# Reading a nanobody interface with a prophage protein

The target is a prophage protein from Enterobacteriaceae, and the sequence used here may be a single domain of it. The site combines strands bearing hydrophobic side chains with neighboring helices and loops that supply several acidic residues.

Target sequence: MIVPVDAERDEQGYWTHPALSGSGCESAADFHDWLSSQGLQCFVMCMCDEAPELFSVRSGGEEPDARDWMPEPPDDDGWFLGSVHDTRYGPACYWLRHIRTG

Starting nanobody: EVQLVESGGGLVQPGGSLRLSCAASGFTFRNYLMSWVRQAPGKGLEWIGRISRGGSTIYNPSLKSLVTISRDNSKNTLYLQMNSLRAEDTATYYCAKNGPYYVFSDGPLEAIDYWGQGTTVTVSS

Every structure and every effect on binding described here is computed, not measured. Residues are numbered sequentially along each chain, without an antibody numbering scheme.

In the starting model, the nanobody's CDR1 loop lies against target F43 and P74 to D76, CDR2 meets the area around target D49 and E50, and CDR3 runs along the target strand from C42 to C46. Each round mutates the incumbent, the best design so far, and is judged against it. Mutations are always in the binder.

## Round 1: N31M

In CDR1, N31 rests on target F43 and P74 and hydrogen-bonds to the backbone of target D75. Might N31M make this a weaker binder?

Yes, it is predicted to be weaker, and N31 stays. The variant cannot be placed on the target with confidence, so its contacts are unknown. A methionine side chain cannot donate the hydrogen bond, which may account for the loss.

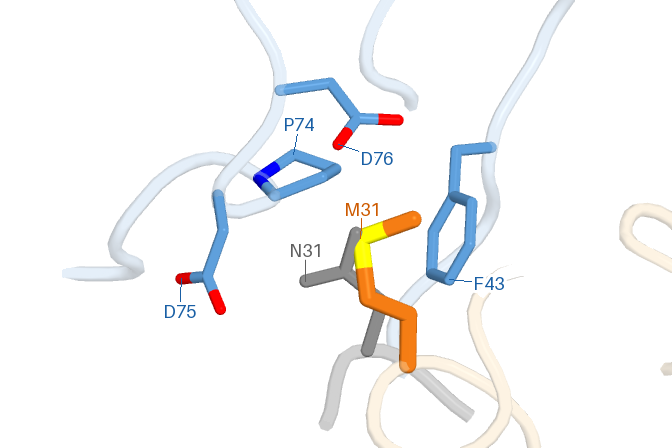
N31M is shown with the old side chain in gray, the new one in orange, and target F43, P74, D75 and D76 in blue. Throughout, dashed lines are the polar contacts of just the one model drawn; some don't hold up in repeat predictions, and the text doesn't count them.

## Round 2: P100A

P100 in CDR3 lies against target F43 and shares a backbone-to-backbone hydrogen bond with target V44. Where does P100A belong: stronger binder, weaker binder, or no change?

Essentially no change is predicted, so the incumbent keeps proline. Alanine preserves both interactions, although binder F104 loses touch with target A28. The proline ring itself appears dispensable.

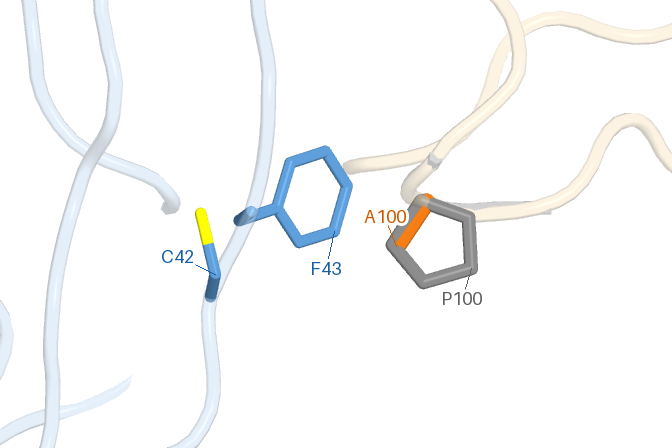
P100A is shown beside target C42 and F43.

## Round 3: R53W and S56Y

In CDR2, R53 presses on target M45 and E50, forms a salt bridge with E50, and hydrogen-bonds to the target backbone at E72 and P73. Binder S56 bonds to the backbone of target D49. Can I order R53W with S56Y without worrying about losing binding?

No, predicted binding drops sharply, and neither mutation is kept. No reliable model of the complex emerges. Tryptophan lacks arginine's charge and most of its hydrogen-bond donors, a plausible cause, but the bulky tyrosine may also contribute.

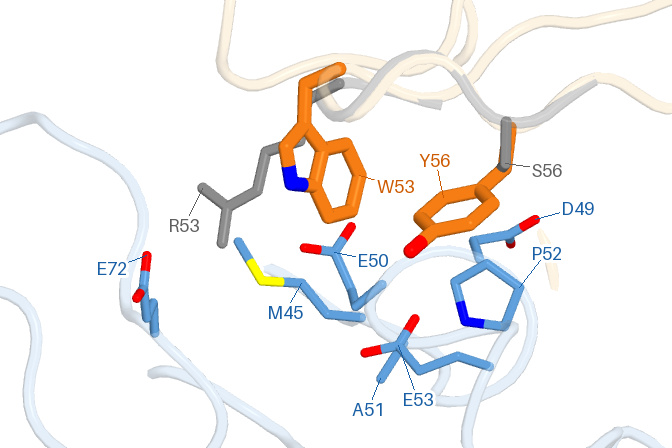
The R53W and S56Y variant is laid onto the incumbent's pose, with target M45, D49, E50, A51, P52, E53 and E72.

## Round 4: P100W

Binder P100 still sits on target F43, its backbone paired with target V44. Would P100W weaken binding?

Yes, the prediction is a far weaker binder, and proline stays. How the variant would sit is uncertain. Since alanine is tolerated, the likely trouble is size: an indole ring may not fit where the two backbones approach so closely.

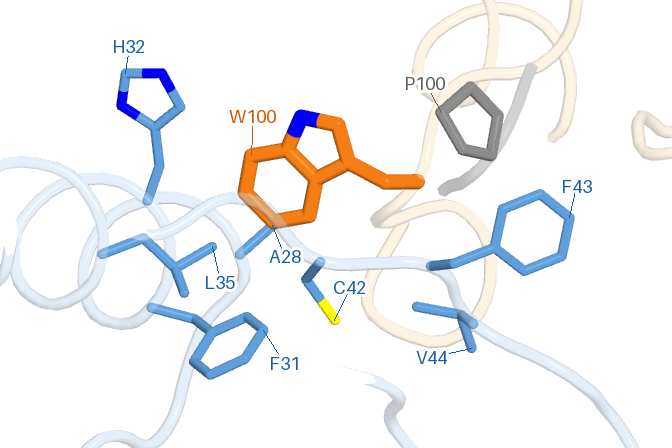
P100W is shown with target A28, F31, H32, L35, C42, F43 and V44.

## Round 5: S56N and Y101L

S56 in CDR2 hydrogen-bonds to the backbone of target D49, while Y101 in CDR3 leans on target H32 and C42. Does S56N with Y101L sort as stronger, weaker, or unchanged?

Stronger, by prediction, and the double mutant becomes the incumbent. N56 trades the serine's hydrogen bond for packing against target P52, and L101 keeps C42 while leaving H32. Elsewhere, binder N31 gains a hydrogen bond to target D76. Asparagine's longer reach or leucine's more compact shape could help, but neither mutation is tested alone.

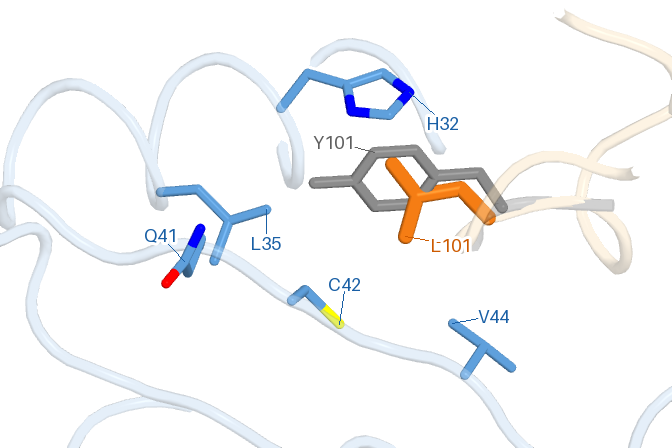
Y101L is shown with target H32, L35, Q41, C42 and V44.

## Round 6: R53G

Binder R53 links target M45, the charge of E50, and the backbone of E72 and P73. Is R53G safe to order if I want to preserve binding?

No, binding is expected to fall, so arginine remains. Glycine makes no lasting contact with the target. This suggests that the arginine side chain matters, with its long stem for packing and a positive tip suited to carboxylate and carbonyl oxygens.

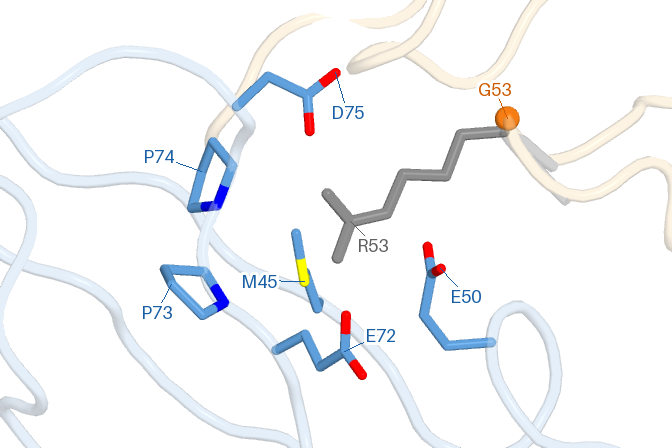
R53G is shown with target M45, E50, E72, P73, P74 and D75.

## Round 7: G99S

G99 in CDR3 has no persistent contact with the target. Could you tell me whether G99S makes the binder weaker?

Not weaker; it is predicted to be stronger, in fact, and G99S joins S56N and Y101L in the incumbent. Serine makes no persistent contact either, so the contacts do not explain the gain. One possibility is that replacing a flexible glycine steadies the loop.

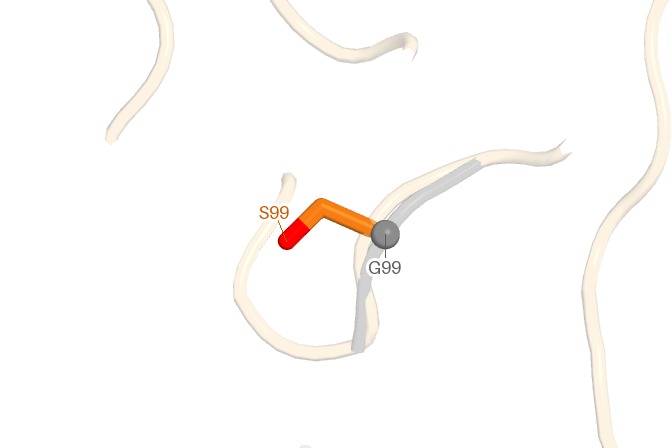
G99S is shown with no target residue close enough to be drawn.

## Round 8: R30Y and S52I

R30 in CDR1 lies against target D75 and forms a salt bridge with it. S52 in CDR2 touches target D49 and hydrogen-bonds to its backbone. Which bin takes R30Y with S52I: stronger, weaker, or no change?

Weaker, by a large computed margin, and the pair is dropped. The modelling yields no trustworthy arrangement of the two proteins. Each mutation removes a polar partner of a target aspartate, so either or both could be responsible.

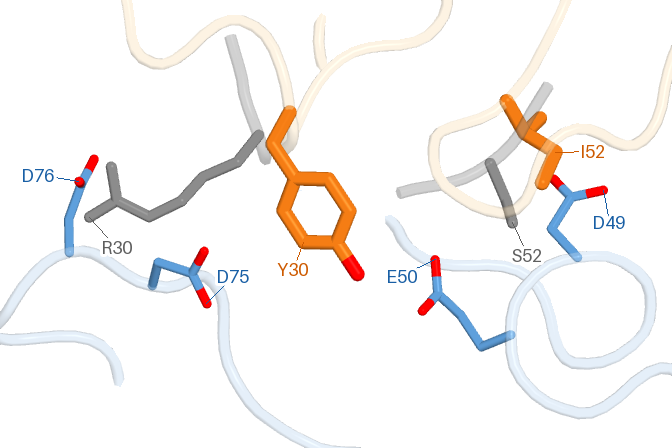
S52I and R30Y are shown with target D49, E50, D75 and D76.

## Round 9: N31R

The incumbent's N31 nestles among target F43, P74 and D75, hydrogen-bonding to the D75 backbone and to D76. Can I order N31R and count on keeping binding?

No, a large loss is predicted, and N31 is retained. The variant has no dependable bound model. Nearby acidic residues are evidently not enough to favor arginine. Taken with N31M, this suggests a spot that suits a short amide better than a long side chain.

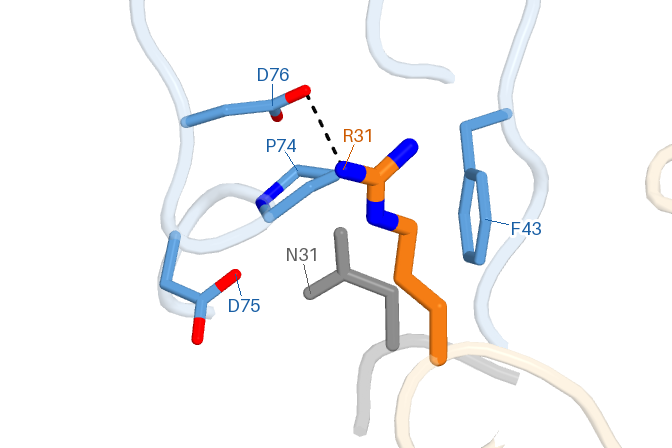
N31R is shown with target F43, P74, D75 and D76.

## Round 10: S52R

Binder S52 sits against target D49, hydrogen-bonded to its backbone. I wonder, does S52R make a weaker binder?

Yes, a much weaker one in the prediction, so serine stays. The new contacts cannot be read because the placement is uncertain. Arginine probably needs more room than this position offers, an idea also consistent with the earlier pair containing S52I.

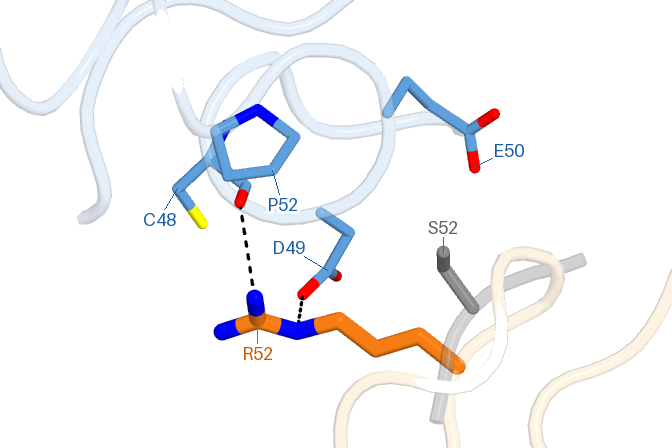
S52R is shown with target C48, D49, E50 and P52.

## Round 11: I58Y and S105Y

I58 in CDR2 only grazes target C48 and D49, and S105 in CDR3 uses its backbone to hydrogen-bond with target R88 and Y89. Should I58Y with S105Y be filed under stronger, weaker, or no change?

No clear change is computed, and the incumbent stands. Y58 brushes D49, and Y105 only skims R88 and Y89. Binder T28 gains a hydrogen bond to target D76, while binder S52 loses its bond to the D49 backbone. Both positions may be peripheral enough to accept a ring, though opposing effects could also cancel.

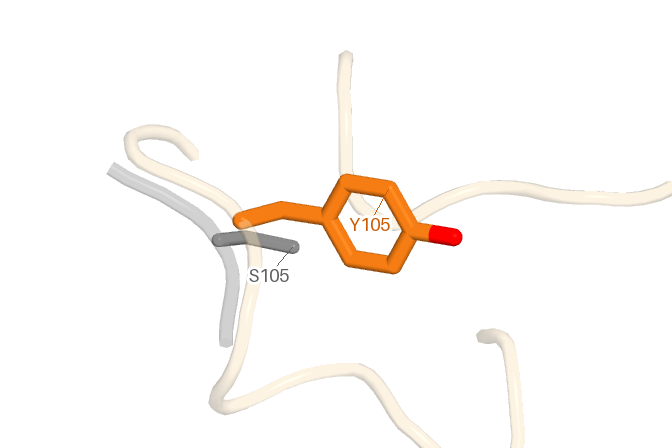
S105Y is shown with no target residue near enough to be drawn.

## Round 12: R50Q

R50 in CDR2 forms a salt bridge with target D49. Could I order R50Q without putting binding at risk?

No, modelled binding declines, and R50 is kept. Glutamine finds no stable partner on the target. Binder L33 also loses its packing on D49, and N56 loses a bond it makes to the D49 backbone in the incumbent, although T28 gains one to target D76. The charge pair probably helps hold this region together.

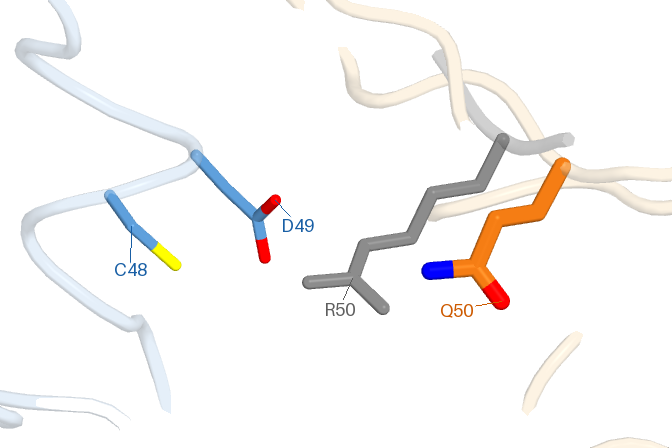
R50Q is shown with target C48 and D49.

## Round 13: L101N and Y102T

In CDR3, L101 contacts target C42, while Y102 rests on target C46 and hydrogen-bonds to target D49. Might L101N with Y102T weaken the binder?

Yes, weaker binding is predicted, and neither is carried forward. N101 only brushes target C42 and V44, T102 makes no sustained contact, and binder V103 loses its packing on target Y89. These polar replacements seem to cover the hydrophobic strand poorly, though their effects cannot be separated.

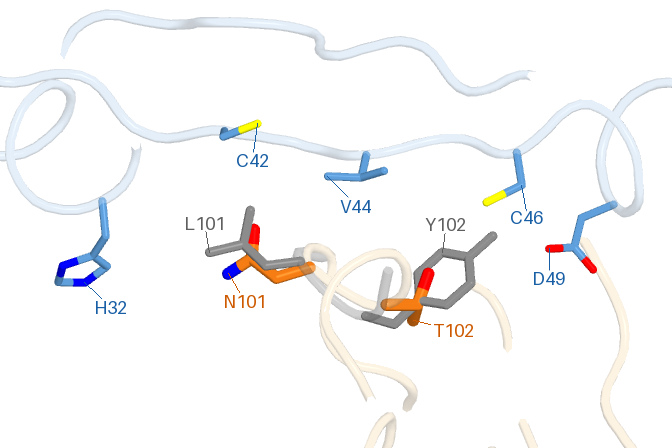
L101N and Y102T are shown with target H32, C42, V44, C46 and D49.

## Round 14: P100F

Binder P100 meets target F43 with its ring and target V44 with its backbone. How does P100F sort: stronger, weaker, or the same?

Far weaker, according to the prediction, and proline remains. No convincing bound structure results. With alanine neutral and both aromatic replacements costly, limited space is the simplest reading.

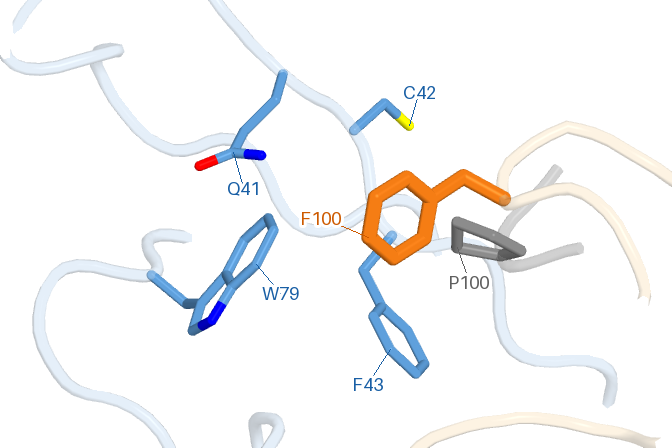
P100F is shown with target Q41, C42, F43 and W79.

## Round 15: L33I

L33 in CDR1 is in contact with target D49. Can I order L33I without fear of losing binding?

Yes, binding is predicted to improve, and L33I enters the incumbent. Isoleucine makes only glancing contact with D49. Binder T28 gains a hydrogen bond to target D76, and N56 loses its bond to the target D49 backbone. This exchange does not clearly explain the gain; the β-branched side chain may support the loop better.

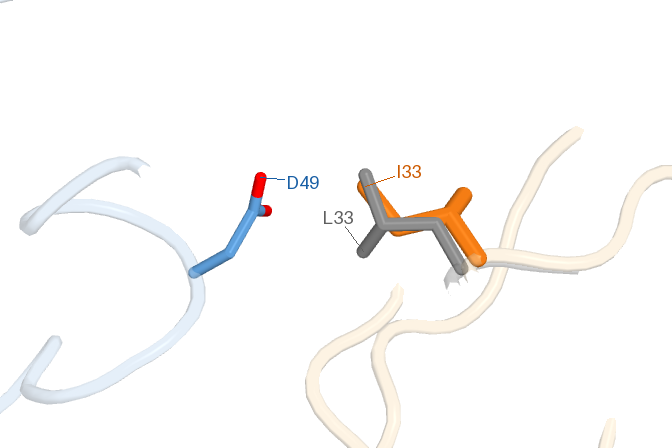
L33I is shown beside target D49.

## Round 16: Y102I

Binder Y102 covers target C46 and hydrogen-bonds to target D49. Would you expect Y102I to give a weaker binder?

Yes, it is computed to be weaker, so tyrosine stays. Isoleucine scarcely reaches C46 and cannot bond to the D49 carboxylate. Elsewhere, binder I33 settles against target D49, the S105 backbone bonds to target Y89, and D106 forms a salt bridge with target R88. However, T28 loses its bond to target D76, and R53 a salt bridge with target D75. As with the pair containing Y102T, losing tyrosine's reach and hydroxyl is a likely cost.

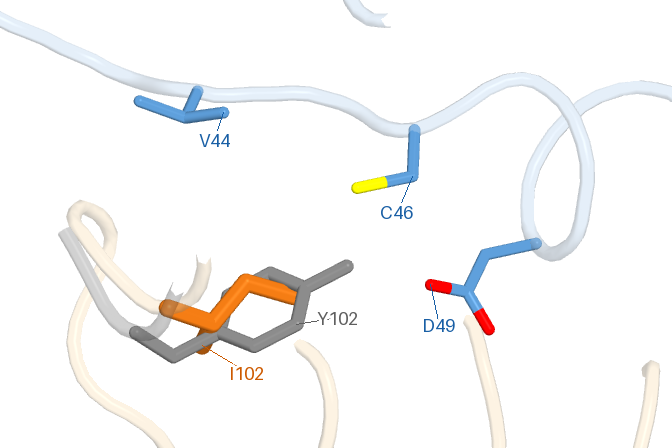
Y102I is shown with target V44, C46 and D49.

## The resulting design

The best design overall carries L33I, S56N, G99S and Y101L. It is predicted to bind far better than the start, and its interface is modelled with confidence.

Final nanobody: EVQLVESGGGLVQPGGSLRLSCAASGFTFRNYIMSWVRQAPGKGLEWIGRISRGGNTIYNPSLKSLVTISRDNSKNTLYLQMNSLRAEDTATYYCAKNSPLYVFSDGPLEAIDYWGQGTTVTVSS

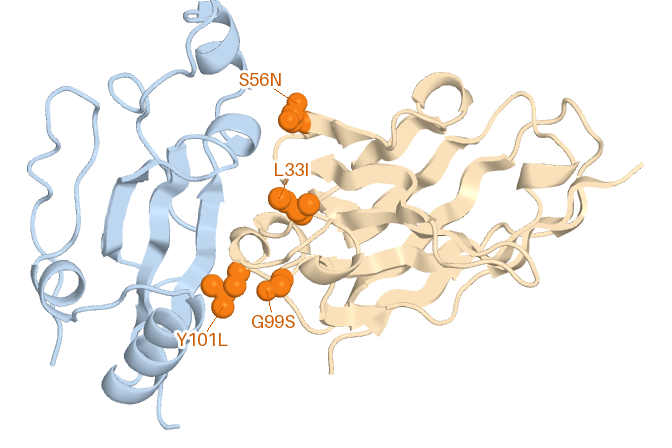
The whole final complex is shown with the target in pale blue, the binder in pale orange, and the side chains that differ from the start as orange spheres.

## What this target wants from a binder

Around target D49, E50, D75 and D76, the predictions favor positive charge in particular places. Binder R50 and R53 form salt bridges and are costly to replace; R30 forms one too, but is never mutated alone. Positions 31 and 52 favor short hydrogen-bonding side chains, asparagine and serine, and arginine at either is strongly disfavored.

Along the target strand, the predictions favor proline or alanine at binder position 100 and tyrosine at 102. Binder V103 and F104 add hydrophobic packing in the model, though neither is varied. L101 and N56 are favored as a pair, while I33 and S99 appear to help with little direct contact.

To preserve predicted binding, avoid aromatic bulk at 100, long side chains at 31 and 52, loss of arginine at 50 or 53, and short replacements for Y102.